A binder for the HTH arsR-type domain-containing protein of an Omnitrophica bacterium faces a mixed chemical problem. The site is a largely helical patch of hydrophobic side chains bordered by lysines, so a partner must cover the greasy surface while accommodating the charges around it.

Target sequence: MKKEVVHLFKALSNPKRLEIIELLLRKKELPLEKISQKIRLSYKSTSKHLLLLESRGIVIRKQKSLRAFYGINEDRKICLVNILEKAKKI

Starting design, a 90-residue minibinder: DELEEELEDDDDDDDEDDDHFLFIIKLFLVVLKEYAEEVKETGEVDREDLEELAKAFKKQAKKAKNAEQRRVAEKFLEEFLDIIEELLAQ

Structure prediction before any mutation:
Amino acid sequence: MKKEVVHLFKALSNPKRLEIIELLLRKKELPLEKISQKIRLSYKSTSKHLLLLESRGIVIRKQKSLRAFYGINEDRKICLVNILEKAKKI
Amino acid sequence: DELEEELEDDDDDDDEDDDHFLFIIKLFLVVLKEYAEEVKETGEVDREDLEELAKAFKKQAKKAKNAEQRRVAEKFLEEFLDIIEELLAQ
């Protein structure tokens, strides 16, 4: 099988990355500064988490005017929502 | 890049609380169950992926901060490993 399941496991294994994912599922797109503020991590730590999520295709970085914005990869959104909702029920 | 990401996953600003610890364990179980359903459709299982999933689950379970978290994590780990063994027996 694809390494995607292993990468998904590892991406979901950090509380702050889960906070980023849940935040971005509620918001359309946010810049690094807002994400950092909402999850209460430094810019450096937040950027490293976003790089990991982007490298695994979970988050998409888009340049808008003078700032980069981050959002959930639309191709992954239904899968992520389904997984999160099922885990809440057990 | 992947080695760096793996190191960050383990150590970076990990503010573990009880809700996220158990929720991540439950997420792992859900992801494995989804993978098992995919295997039923494709007939294909990758032994290396299963070994990495088990390793990742055990690593997450070791983050338990007290005896109650450890007991619950061990219970979910047993279910997780049962599914792994069933997949390997196919």

All structures and binding outcomes here come from computation, not experiment. Each design edits the template, meaning the best binder so far, and is compared with it.

How does F57M look for binding? The binder's Phe57, in helix 3, has no steady contact with the target.

Prediction: Promising; binding improves, and this design becomes the template. Met57 makes no steady contact either, so the interface does not explain the gain. A flexible side chain may let the binder's helices settle together better.

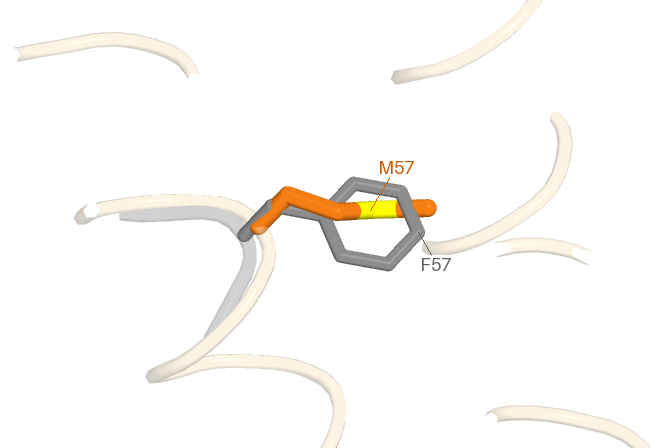
F57M, with no target residue near enough to draw; close-ups show old side chains in gray, new ones in orange and target residues in blue. In every panel, a dashed line is a polar contact in that particular model; the discussion ignores those that don't recur across predictions.

Are F23L and L27R together deleterious to binding? Both sit in helix 2 against the target's Leu18, Leu84 and Ala87. Phe23 also reaches target Lys88, and Leu27 target Ile83.

Prediction: Yes, severely, and the binder no longer docks in any reliable way. Burying arginine's charge among hydrophobic side chains is the likely problem, although the edits are not tested apart.

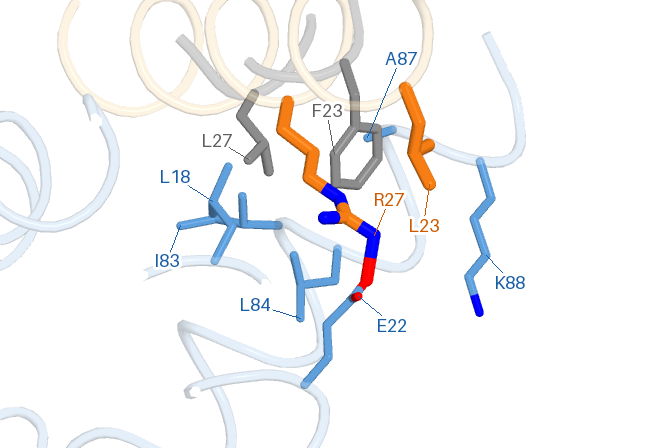
F23L and L27R with target Leu18, Ile83, Leu84 and Ala87.

What impact do D10Y and I24L have on binding strength? Asp10, in helix 1, forms a salt bridge with target Arg17. Ile24, in helix 2, lies against target Ser13, Asn14, Pro15 and Leu18.

Prediction: Binding strength falls sharply. Tyr10 has no steady partner, and Leu24 keeps only Pro15 and Leu18. The lost charge pair, the altered branching or both could be responsible.

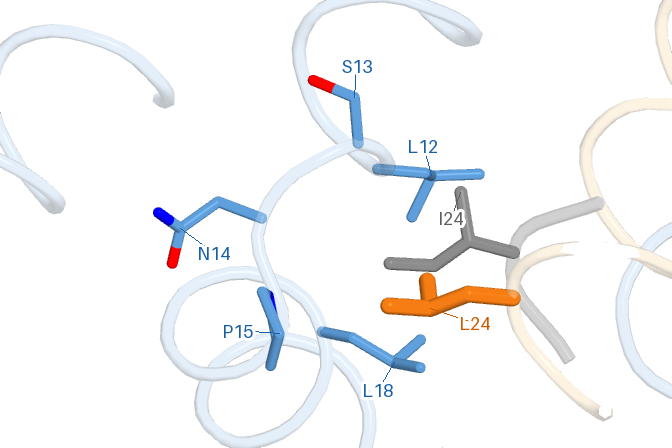
I24L with target Ser13, Asn14, Pro15 and Leu18.

How do F28G and A56T look for binding? Phe28, in helix 2, rests on target Phe9 and Ser13, while Ala56, in helix 3, just grazes Phe9.

Prediction: Promising; binding improves, and both edits join the template. Gly28 hardly reaches Phe9, but the binder's Thr56, Ile24 and Met57 now all press against it, while Phe80 loses touch. Removing one ring plausibly lets the target's ring nestle among other side chains, though neither edit can claim the gain alone.

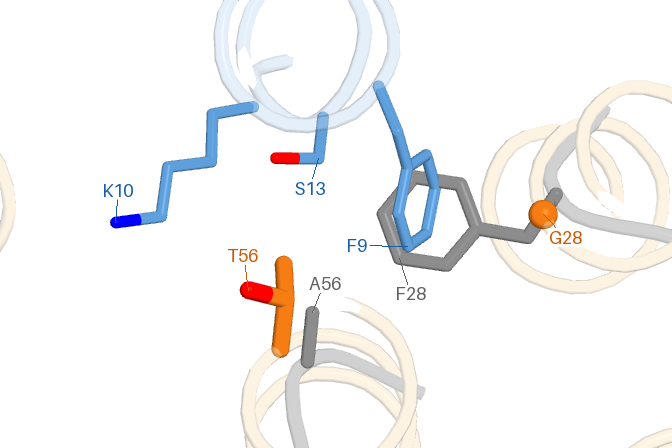
F28G and A56T with target Phe9, Lys10 and Ser13.

Is D49F deleterious to binding? Asp49, in helix 3, touches target Val6.

Prediction: Yes, strongly. Phe49 adds contact with target Lys2, but the binder's Tyr35, Leu53 and Met57 come away from target Val5, Val6 and Phe9, respectively. The ring may disturb neighboring packing, and it removes a negative charge near the target's lysine-rich N-terminus.

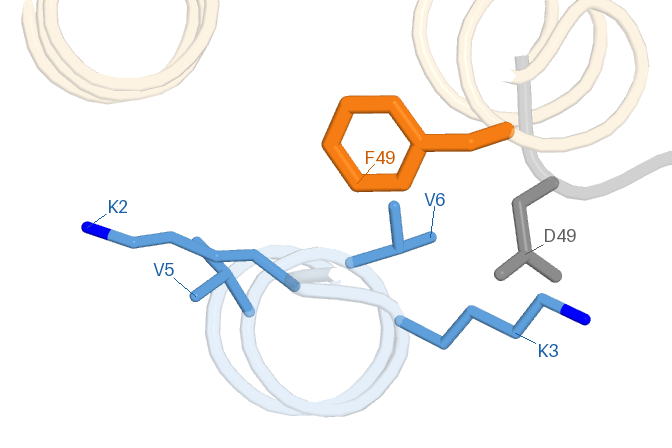
D49F with target Lys2, Lys3, Val5 and Val6.

What does M57I do to binding strength? In the current template, Met57 leans on target Phe9.

Prediction: Binding strength decreases. Ile57 still meets Phe9, but helix 2 trades contacts with target Val5, Leu18 and Ile83 for others at Lys2 and Phe9. A stiff, branched residue may fit here less easily than methionine.

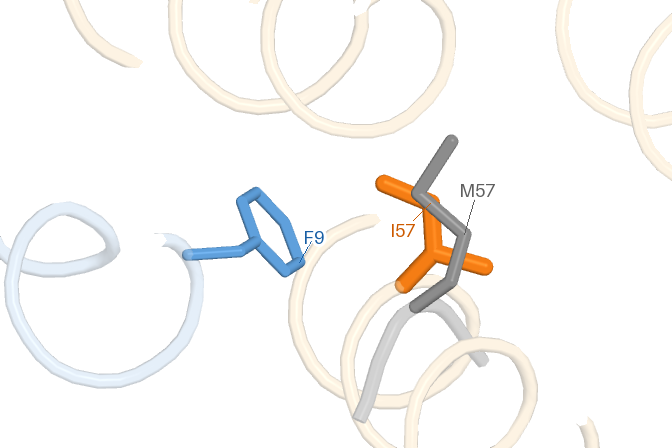
M57I with target Phe9.

How do I24M and K63Q look for binding? Ile24 now spans target Phe9, Ser13, Asn14, Pro15 and Leu18, whereas Lys63, in helix 3, has no lasting contact.

Prediction: Poor; binding deteriorates. Met24 misses Phe9, Gln63 finds no partner, and the binder shifts, with its Phe23 leaving target Leu18. Losing isoleucine's shape is the likelier cause, but Gln63 cannot be ruled out.

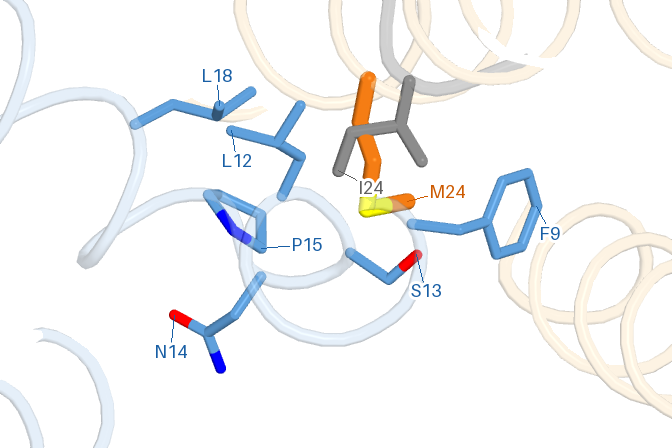
I24M with target Phe9, Ser13, Asn14, Pro15 and Leu18.

Is E38Q deleterious to binding? Glu38, in helix 2, has no regular partner on the target.

Prediction: No, it is neutral, and the template stays. Gln38 is equally unengaged, which suggests that this charge contributes little.

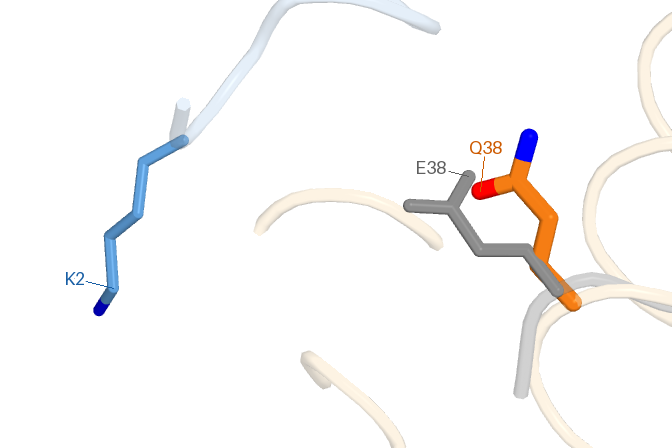
E38Q with target Lys2.

How does E2M affect binding strength? Glu2, early in helix 1, does not consistently touch the target.

Prediction: Binding strength is essentially unaffected, and the edit is not kept. Met2 also stays clear, apparently with nothing to bury itself against.

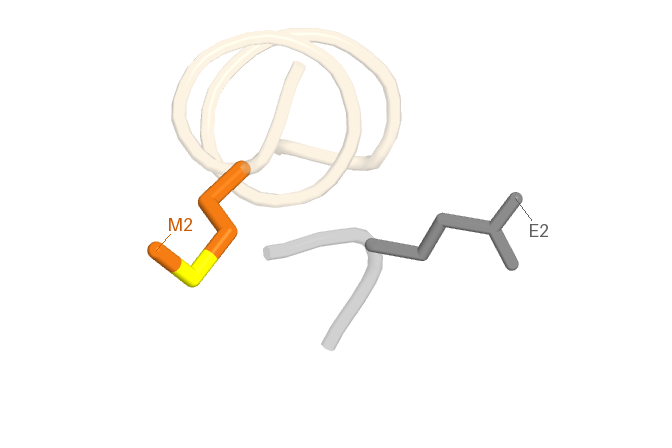
E2M, with the old binder overlaid on the new pose and no target residue near enough to draw.

How does G28I look for binding? Gly28 only brushes target Phe9.

Prediction: Very poor; binding deteriorates greatly. Ile28 contacts Phe9, as binder Phe80 does again, but Ile24 and Met57 lose it, and Ile24 also leaves target Leu18. This resembles the arrangement with Phe28, suggesting that bulk here blocks a better seat for the target's ring.

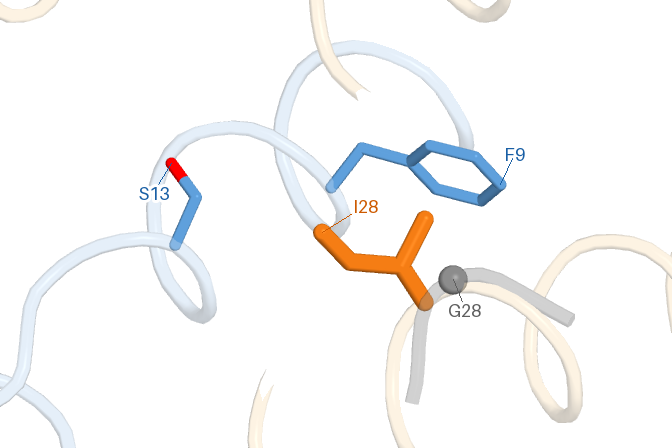
G28I with target Phe9 and Ser13.

Are I24V and D49L deleterious to binding? Ile24 bridges target Phe9 and the stretch from Ser13 to Leu18, and Asp49 sits against target Val6.

Prediction: Yes, markedly. Val24 retains only Phe9 and Ser13, and binder Leu27 slips off target Leu18 and Leu84. Leu49 adds target Lys2, just as Phe49 does. Valine may be too short, and position 49 again loses its acid, so either edit could be costly.

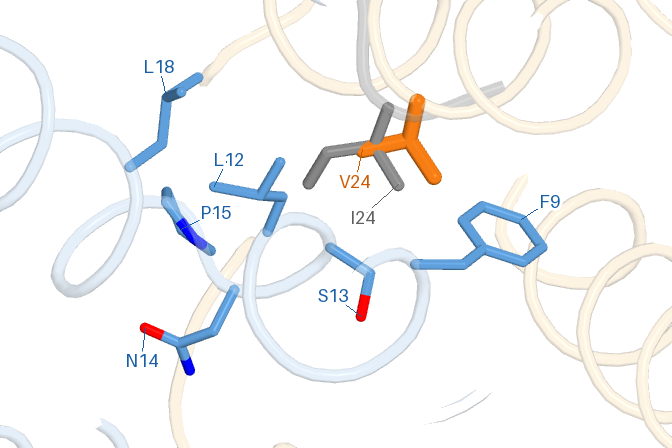
I24V with target Phe9, Ser13, Asn14, Pro15 and Leu18.

What is the impact of D9A on binding strength? Asp9, in helix 1, pairs with target Arg17 in the starting design but has no steady partner in the template.

Prediction: Binding strength is about the same, so the template stands. Ala9 makes no lasting contact, and the earlier salt bridge seems dispensable by now.

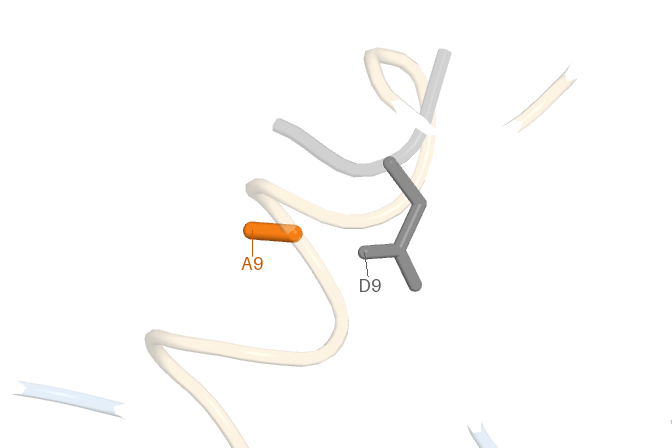
D9A, with the old binder overlaid on the new pose and no target residue near enough to draw.

How do D12L and T56V look for binding? Asp12, in helix 1, skims target Leu41, and Thr56 rests on target Phe9.

Prediction: Unremarkable, with binding unchanged and neither edit kept. Leu12 meets target Lys16, while Val56 holds Phe9 and adds Lys10. Valine and threonine are similar in shape, so the hydroxyl is probably unnecessary, unless the two edits offset each other.

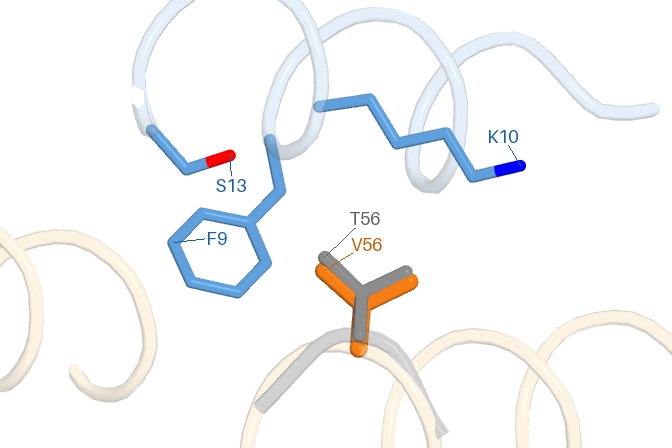
T56V with target Phe9, Lys10 and Ser13.

Is F23I deleterious to binding? Phe23 covers target Leu18, Leu84, Ala87 and Lys88.

Prediction: No, it is neutral, and the template is retained. Ile23 keeps only Lys88, so the contacts alone do not account for this tolerance. The result does point toward Arg27 as the main trouble in the earlier F23L and L27R pair.

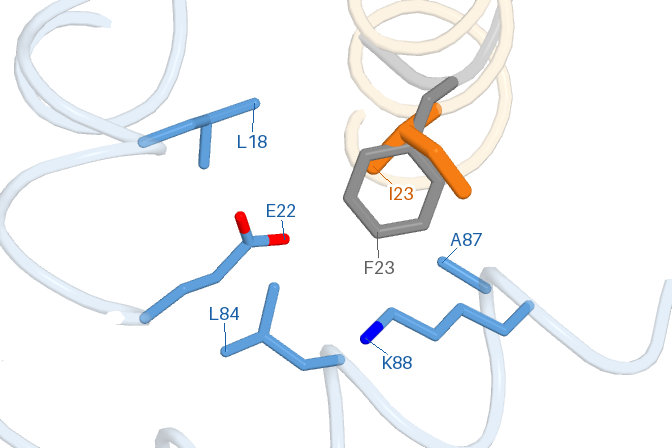
F23I with target Leu18, Leu84, Ala87 and Lys88.

What does Q60V do to binding strength? Gln60, in helix 3, lies against target Ser13 and hydrogen-bonds to its backbone.

Prediction: Binding strength decreases. Val60 scarcely reaches Ser13, and helix 2 loses contacts with target Leu18, Ile83 and Ala87. Valine's side chain cannot hydrogen-bond, so an anchor that positions the binder is probably gone.

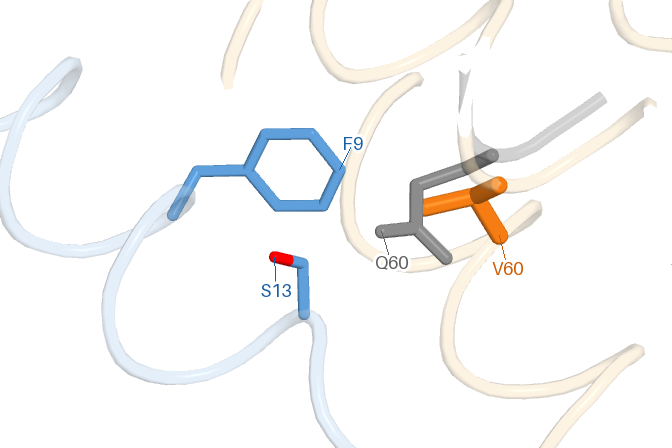
Q60V with target Phe9 and Ser13.

How does E5D look for binding? Glu5, in helix 1, has no persistent target contact in the template.

Prediction: Unremarkable; binding is unchanged and the edit is dropped. Asp5 preserves the charge and likewise finds no partner, so length seems to matter little here.

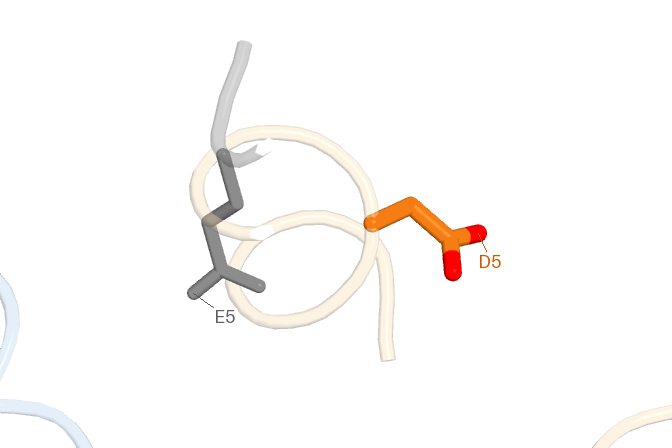
E5D, with the old binder overlaid on the new pose and no target residue near enough to draw.

Are E8V and M57A deleterious to binding? Glu8, in helix 1, makes no steady contact, while Met57 supports target Phe9.

Prediction: Yes, heavily. Val8 grazes target Lys48, Ala57 hardly touches Phe9, and helix 2 loses contacts with target Phe9, Leu18 and Ala87. A hollow left beside Phe9 is a reasonable explanation, although Val8 may contribute.

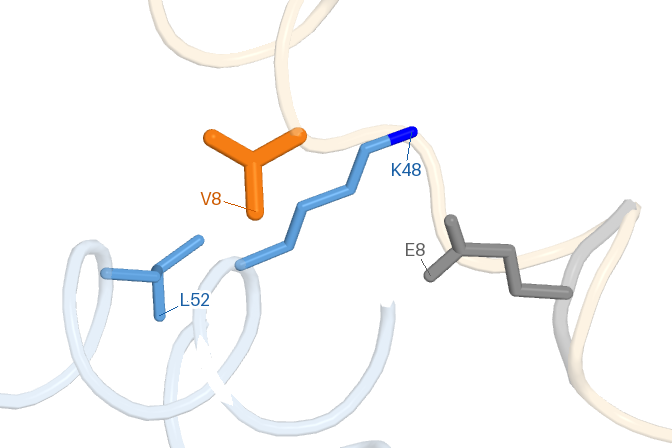
E8V with target Lys48 and Leu52, the old binder overlaid on the new pose.

The best design overall is the template carrying F57M, F28G and A56T, which is predicted to bind better than the starting design, with a confidently modelled interface.

Final sequence: DELEEELEDDDDDDDEDDDHFLFIIKLGLVVLKEYAEEVKETGEVDREDLEELAKTMKKQAKKAKNAEQRRVAEKFLEEFLDIIEELLAQ

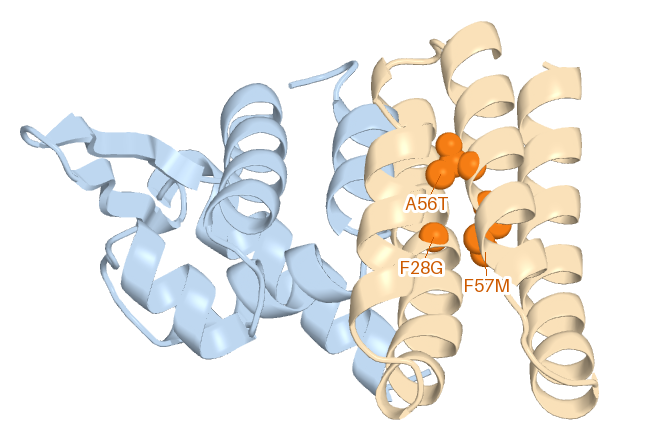
The final complex, with the target pale blue, the binder pale orange and side chains that differ from the start as orange spheres.

The predictions favor a binder that makes room for the target's Phe9 and surrounds it. That means glycine at binder position 28, flexible methionine at 57, and threonine or perhaps valine at 56, alongside Ile24 and Leu53. Isoleucine appears best at 24, where it also reaches target Pro15 and Leu18, though its replacements all come paired with other edits.

Along helix 2, the models favor hydrophobic Leu27, Val30 and Val31 against the target's Ile83 and its neighbors, with phenylalanine or isoleucine at 23. At the rim they favor Gln60 for its hydrogen bond to target Ser13, and aspartate at 49. The binder's Glu34 and Glu52 pair with target Lys86 and Lys10, although neither is edited here.

The predictions argue against bulk at 28, charge at 27, large hydrophobic residues at 49, and branching or truncation at 57. Single edits at the unengaged positions 2, 5, 9 and 38 make little computed difference.